A leucine sits in a loop near the end of our target, flanked by two aspartates: a greasy side chain in acidic company. The target is a YraN family protein from Persephonella sp., and our site runs from that loop across a strand to a neighbouring helix.

Here is the target: MKSSQIGRLAEDKAVDLLKKKGYRIVERNFRTKSGEIDIIAQDGNTVVFVEVRFRKNKSFGAPEETVNPRKIKKIVLTANRYISMKNLTGKDIRFDVIAVDTEGIRHIVGAFDLDFI

And here is the starting minibinder: GEIAILLLWLLLSQFARRYPKKYAGSKDGRQFKRLARLVDKLEERVERPYDPDDVRFALRAIDAALDFIDRVNDPRFAKPRRQLVRIRRRLQQ

Co-folded model of the target and the binder:
Amino acid sequence: MKSSQIGRLAEDKAVDLLKKKGYRIVERNFRTKSGEIDIIAQDGNTVVFVEVRFRKNKSFGAPEETVNPRKIKKIVLTANRYISMKNLTGKDIRFDVIAVDTEGIRHIVGAFDLDFI
Amino acid sequence: GEIAILLLWLLLSQFARRYPKKYAGSKDGRQFKRLARLVDKLEERVERPYDPDDVRFALRAIDAALDFIDRVNDPRFAKPRRQLVRIRRRLQQ
């Protein structure tokens, strides 16, 4: 299975999980020159930017859940442009990670929130 | 750290963008303009590789934002005020 197909399957599982939790999916695969965001959703009145991570191989030791700083920078820059383009200034903002591997799926709410730095 | 400064920039950008018409010609306009210029400079810094000197600049931007928030005394700023105080404490350590 090609890595692009595996990434698409992981993203689909993430969308299904978010819908089951009552989130509204607003947009997928939003891109700017600064980067991309896999899923943009709403959890009530909160705009949620979601990064989906997938590990195709089971290894001894779980995949690391943290997103590297370079990727976080791209996500934050892209989210700021999205907020400006959609006039979402003043809305509550959250960054989530959904980790998918062959053992299952985990939803890390507020993965890099100001409250947790 | 770099991530804290990025998230500070996002927070302050939302703050500076939300209220420009309300405050630009008001008695609080000078403090708002100062905050907006610091946010512009912070944006320049986040677009380049991280520099530890960015911490000192970030602390100045936080202090300007807190000063503005405390002067206007608007309950809508309670959450961003708490967030700014936490970031300041983290950056001062």

Every structure and outcome we'll see is a computer prediction, with no assay behind it. The binder lays its first helix along the site, while its fourth reaches the loop carrying that leucine, target Leu114. Each candidate makes swaps in the best binder so far, which we'll call the parent.

## Candidate 1

We swap Arg17 to Ser, Val46 to Thr, Glu47 to Gln and Gln83 to Val. Val46 hydrogen-bonds through its backbone to target Lys73; the others only graze the target. Predicted binding is sharply reduced. The model finds no convincing arrangement, so we cannot trace the cause.

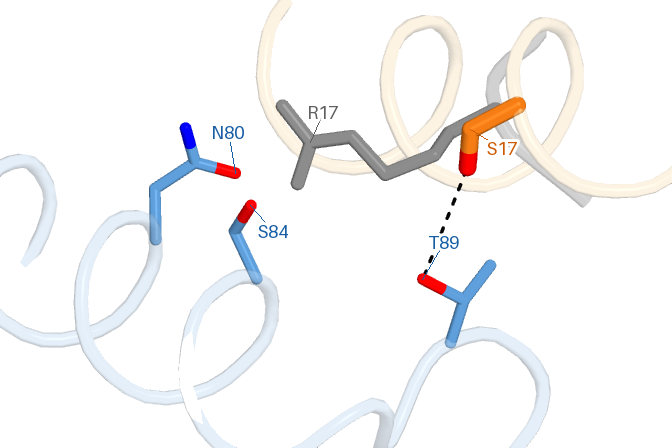
Arg17 to Ser near target Asn80, Ser84 and Thr89, with the old side chain gray, the new one orange and target residues blue. In every panel, a dashed line is a polar contact in that particular model; the description keeps to bonds found in a majority of the models.

## Candidate 2

Next come Ile3 to Thr, Leu7 to Lys, Leu11 to Gln and Gln14 to Tyr. On the target, Ile3 touches Ile72, both leucines meet Leu114, and Gln14 hydrogen-bonds to Asn80. This is a far poorer predicted binder, with no reliable placement. Making an oily face polar is a plausible cause.

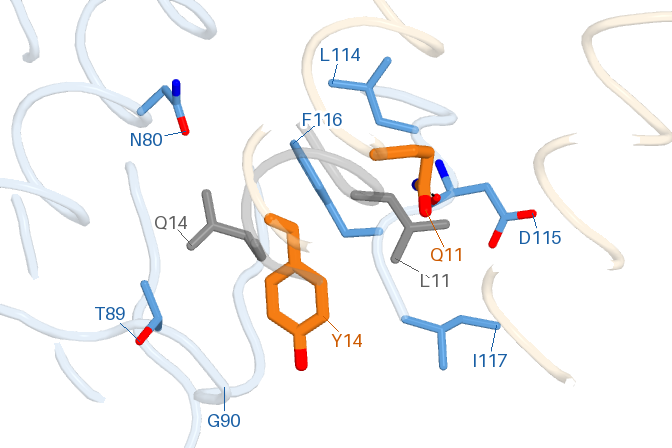
Gln14 to Tyr and Leu11 to Gln, with target Asn80, Thr89 and Leu114.

## Candidate 3

We try Glu2 to Leu, Leu6 to His and Arg90 to Ala. Glu2 brushes target Lys73, Leu6 rests against it, and Arg90 hydrogen-bonds to target Ile117's backbone. By the model, this candidate is much less likely to bind. No clear complex forms; alanine cannot supply arginine's bond, which may contribute.

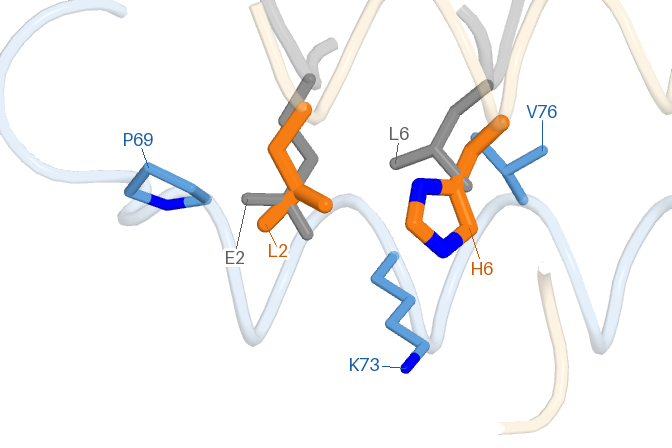
Leu6 to His and Glu2 to Leu near target Pro69, Lys73 and Val76.

## Candidate 4

Now Ile3 to Val, Ser13 to Lys and Arg86 to Tyr. Ile3 contacts target Ile72, Ser13 skims target Asn80, and Arg86 forms a salt bridge with target Asp115. Predicted binding is reduced. Val3 adds target Pro69 and Lys13 bonds to Asn80, but Tyr86 trades the salt bridge for contact with target Ile117. Binder Leu7 and Trp9 also lose hydrophobic contacts, and the losses probably outweigh the gains.

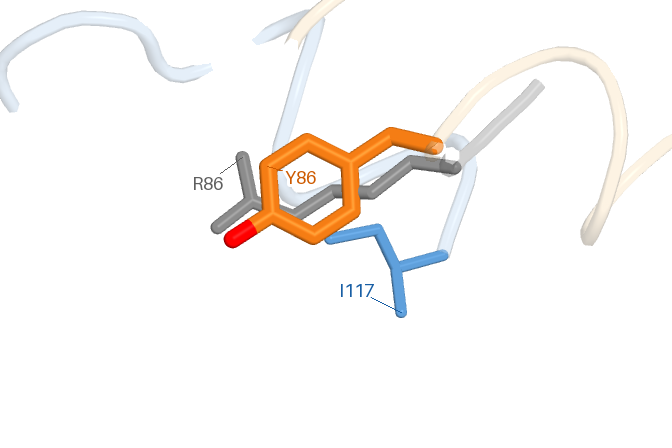
Arg86 to Tyr beside target Ile117, with the old binder laid onto the new pose.

## Candidate 5

Here we swap Gln14 to Ile. The glutamine hydrogen-bonds to target Asn80 and leans on target Ile83. Predicted binding is improved, and Ile14 goes into the new parent. It gives up the bond but nestles against target Ile83 and Thr89, suggesting that nonpolar packing is worth more here.

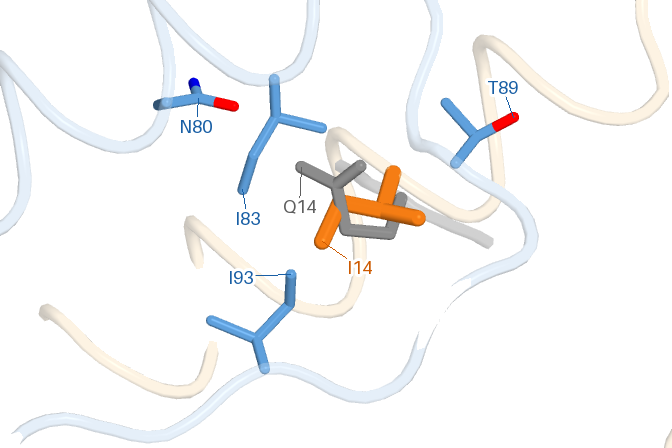
Gln14 to Ile among target Asn80, Ile83, Thr89 and Ile93.

## Candidate 6

We combine Ile3 to Val, Asp28 to Tyr and Ile87 to Val. Ile3 meets target Ile72, Asp28 has no steady partner on the target, and Ile87 now just grazes target Leu114. This is a better predicted binder, so all three carry forward. Val3 adds target Pro69, Val87 and binder Leu11 settle against Leu114, and Tyr28 stays off the interface. Smaller side chains may allow a closer fit, though no swap is isolated.

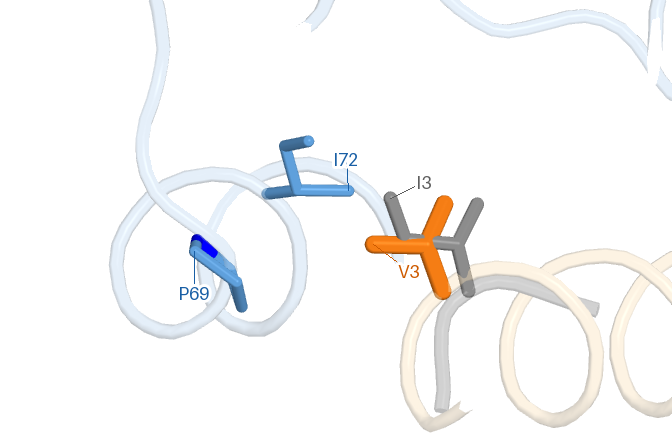
Ile3 to Val beside target Pro69 and Ile72.

## Candidate 7

Take Glu47 to Asp, at the end of the binder's second helix, where glutamate brushes target Lys73 and Leu77. The swap is predicted to be harmful. Aspartate touches just as lightly, but binder Arg48 and Arg86 lose hydrogen bonds to the target. Perhaps the shorter acid disturbs the local backbone.

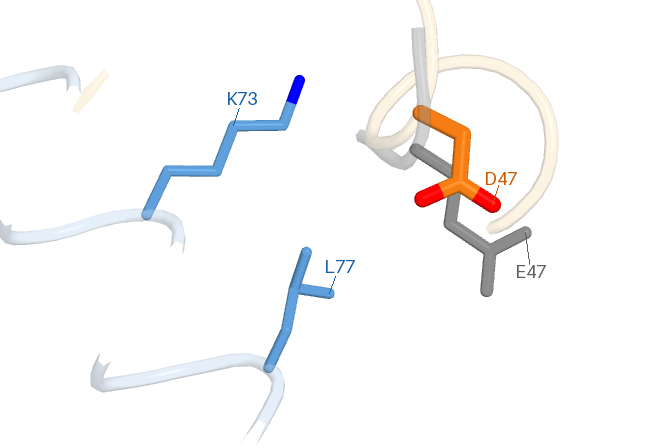
Glu47 to Asp near target Lys73 and Leu77.

## Candidate 8

Now Trp9 to Val, Glu47 to Tyr and Arg48 to Gln. Trp9 covers target Val76, Leu77 and Asn80, Glu47 is peripheral, and Arg48's backbone bonds to target Lys73. Predicted binding is greatly reduced, and the placement becomes uncertain. Losing the broad tryptophan ring is a reasonable suspect.

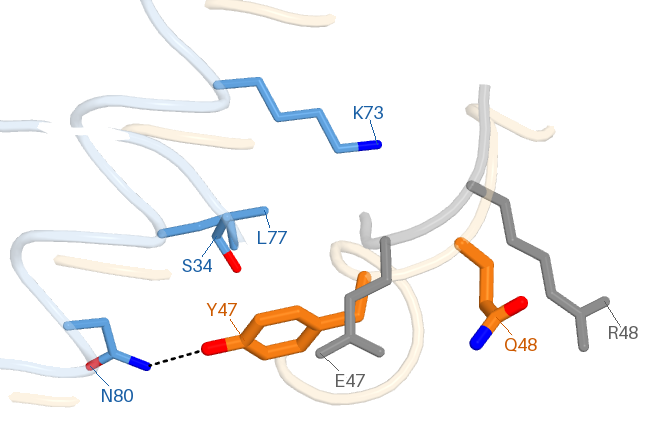
Glu47 to Tyr and Arg48 to Gln near target Lys73 and Leu77.

## Candidate 9

We swap Glu2 to Tyr, Ala4 to Val and Arg17 to Ile, all residues that only skim the target. The model finds this candidate much less likely to bind and cannot place it confidently. Such faint contacts don't explain the drop.

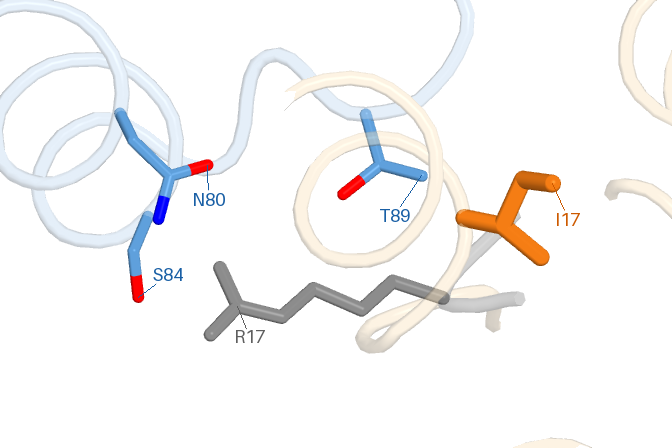
Arg17 to Ile near target Asn80, Ser84 and Thr89.

## Candidate 10

Next, Leu6 to Glu, Leu7 to Ile and Arg86 to Tyr. On the target, Leu6 touches Lys73, Leu7 lies along Phe112, Asp113 and Leu114, and Arg86 pairs with Asp115. We get a much poorer predicted binder with no dependable pose. Disturbing two holds on the target's terminal loop may be responsible.

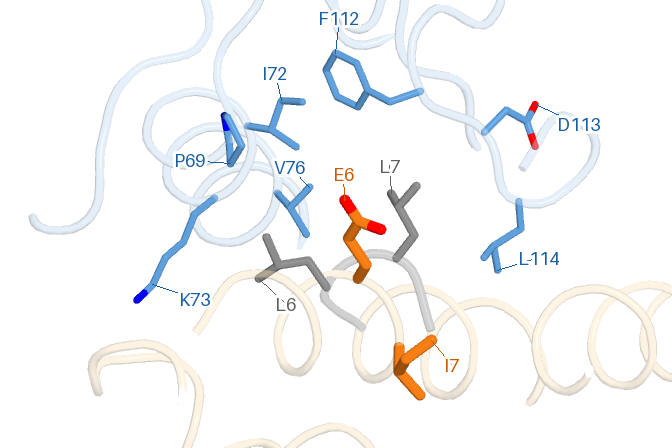
Leu7 to Ile and Leu6 to Glu near target Lys73, Phe112 and Leu114, with the variant laid onto the parent's pose.

## Candidate 11

This time we swap Glu47 to Thr, where the glutamate grazes target Lys73 and Leu77. Predicted binding is essentially unchanged, and we keep the parent. Threonine makes the same faint contacts, so the negative charge seems dispensable.

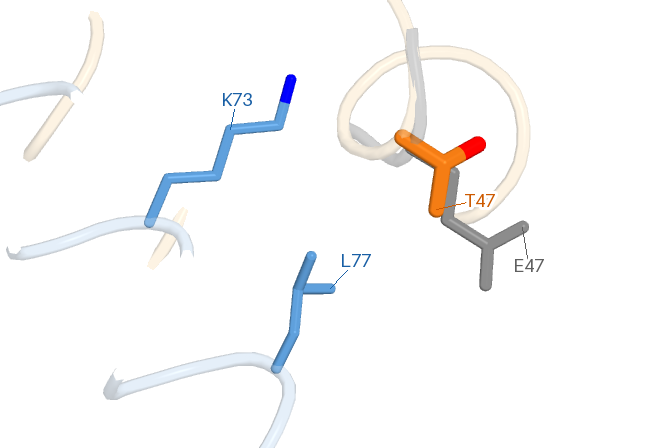
Glu47 to Thr near target Lys73 and Leu77.

## Candidate 12

We try Arg17 to Ser, Gln83 to Asn and Arg86 to Gln. Arg17 lies lightly on the target's helix, while Gln83 and Arg86 both bond to target Asp115. Together, the swaps are predicted to be harmful. Asn83 finds target Phe116's backbone, but the salt bridge disappears and binder Leu11 leaves target Leu114, probably loosening the hold on that loop.

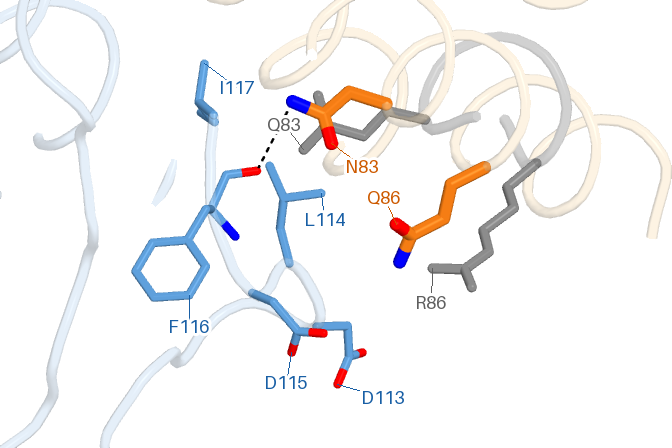
Gln83 to Asn and Arg86 to Gln along target Asp113 to Ile117.

## Candidate 13

Now Leu6 to Glu, Arg48 to Asp and Val87 to Phe. Leu6 and Arg48 contact target Lys73, and Val87 touches target Leu114. Predicted binding is severely reduced, with no credible complex. Phenylalanine may crowd Leu114, or the new acids may be poorly accommodated.

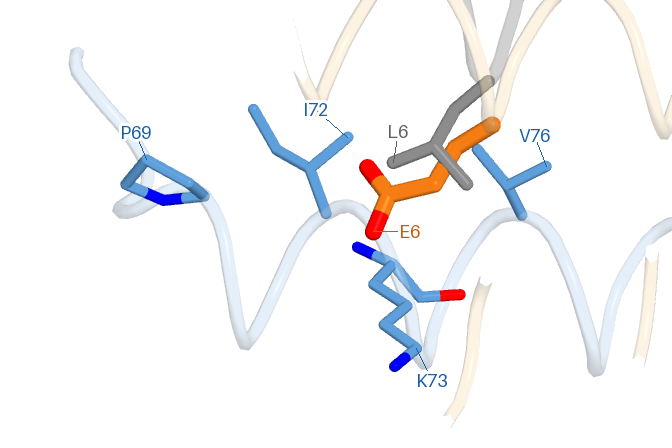
Leu6 to Glu near target Ile72, Lys73 and Val76.

## Candidate 14

We swap Leu6 to Ala, Ala16 to Val, Glu47 to Ala and Arg48 to Gly. Leu6, Glu47 and Arg48 surround target Lys73; Ala16 makes no lasting target contact. By the model, this candidate is more likely to bind, and it becomes the parent with all four swaps.

Gly48 keeps the backbone bond to Lys73, which needs no side chain. Ala6 and Ala47 touch the target only lightly, and Val16 stays clear. Meanwhile, binder Glu2 gains a salt bridge with Lys73, and binder Ser13 bonds to target Asn80. Clearing bulk around the lysine may make this possible, though the credit is shared.

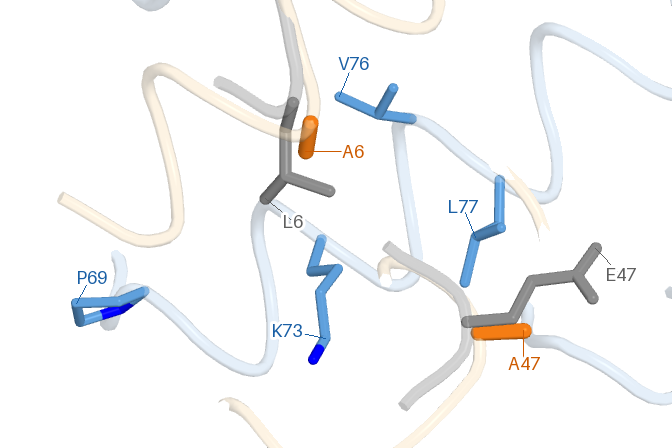
Leu6 to Ala and Glu47 to Ala near target Lys73, Val76 and Leu77.

## Candidate 15

Next come Leu8 to Phe, Lys79 to Arg, Arg86 to Ile and Arg90 to Pro. Arg90 rests on target Ile117, while the others graze target Leu114 or Asp115. The set is predicted to be very harmful. Arg79 gains a salt bridge with target Asp92, but the other three lose steady contact, and binder Leu7 slips off target Phe112. Proline may also distort the fourth helix.

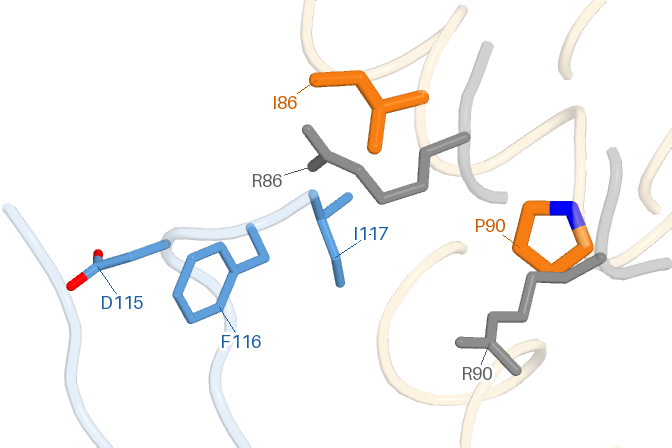
Arg90 to Pro and Arg86 to Ile near target Asp115, Phe116 and Ile117.

## Candidate 16

Consider Val3 to Tyr, where valine sits against target Pro69 and Ile72. The result is a poorer predicted binder. Tyrosine keeps Ile72 but loses Pro69, so this corner seems to prefer a compact side chain.

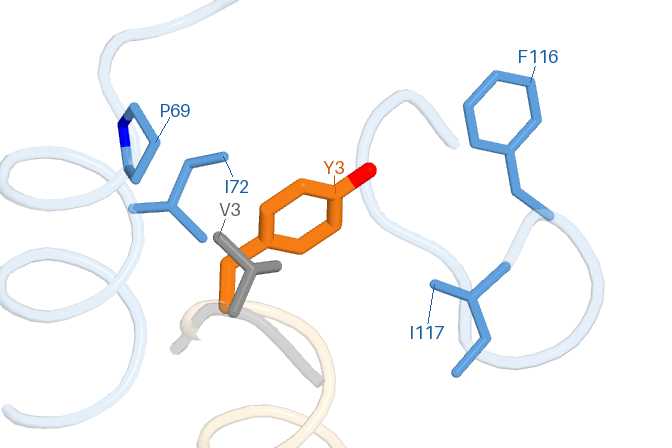
Val3 to Tyr near target Pro69, Ile72 and Ile117.

## Candidate 17

Now Leu7 to Val, where leucine spans target Phe112, Asp113 and Leu114. Predicted binding is reduced. Valine keeps Leu114 and picks up target Ile117 but loses the other two, suggesting that leucine's reach and shape matter.

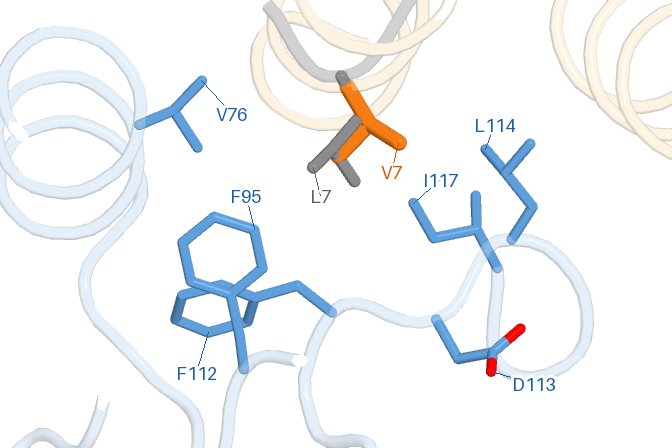
Leu7 to Val among target Phe112, Asp113, Leu114 and Ile117.

## Candidate 18

We combine Ala6 to Lys, Leu11 to Phe, Arg18 to Tyr and Pro49 to Ala. Ala6 and Pro49 brush target Lys73, Leu11 meets target Leu114, and Arg18 bonds to target Thr89's backbone. The model rates this far less likely to bind and settles on no pose. Charge repulsion near Lys73 or crowding at Leu114 could contribute.

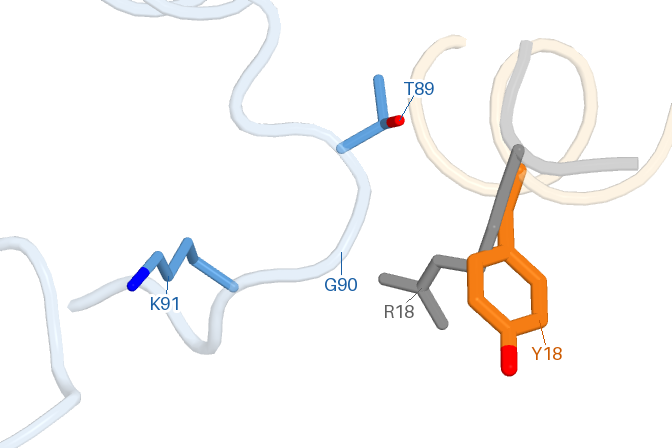
Arg18 to Tyr near target Thr89, Gly90 and Lys91, with the variant laid onto the parent's pose.

## Candidate 19

We swap Ala6 to Pro, Leu10 to Val, Arg18 to Leu and Lys79 to Arg. Leu10 sits among target Val76, Asn80, Ile93 and Phe95, Arg18 bonds to target Thr89, and the others touch lightly. Predicted binding is drastically reduced, leaving no trustworthy pose. Proline may kink the main helix, and valine may underfill the central patch.

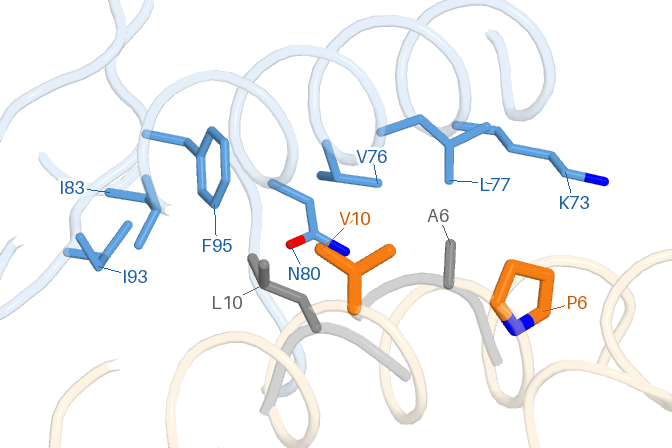
Leu10 to Val and Ala6 to Pro near target Lys73, Val76, Ile93 and Phe95.

## What the target wants

The best design is candidate 14, which also carries the swaps from candidates 5 and 6. It is a far better predicted binder than the start, with a confidently modelled interface.

Its sequence is: GEVAIALLWLLLSIFVRRYPKKYAGSKYGRQFKRLARLVDKLEERVAGPYDPDDVRFALRAIDAALDFIDRVNDPRFAKPRRQLVRVRRRLQQ

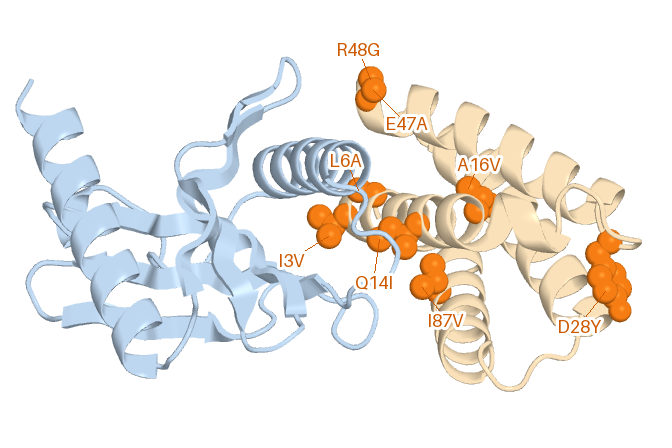
The final complex, with the target pale blue, the binder pale orange and side chains that differ from the start as orange spheres.

The predictions favor a hydrophobic stripe along the binder's first helix. Single swaps support compact Val3 against target Pro69 and Ile72, Leu7 along target Phe112 to Leu114, and Ile14 against target Ile83 and Thr89. Binder Trp9, Leu10 and Leu11 complete the stripe, though they are never changed alone.

Around it, the favored design has polar partners: binder Glu2 for target Lys73, Ser13 and Arg17 for target Asn80, and Arg18 for target Thr89. The backbone at binder positions 46 and 48 also holds Lys73, with small residues at 6, 47 and 48 nearby, and binder Arg90 rests on target Ile117.

The predictions argue against tyrosine at binder position 3, valine at 7 and aspartate at 47. Less certainly, since those swaps come in groups, they discourage polar residues in the stripe, prolines in the contacting helices, and replacing the binder's arginines at 17, 18, 86 and 90.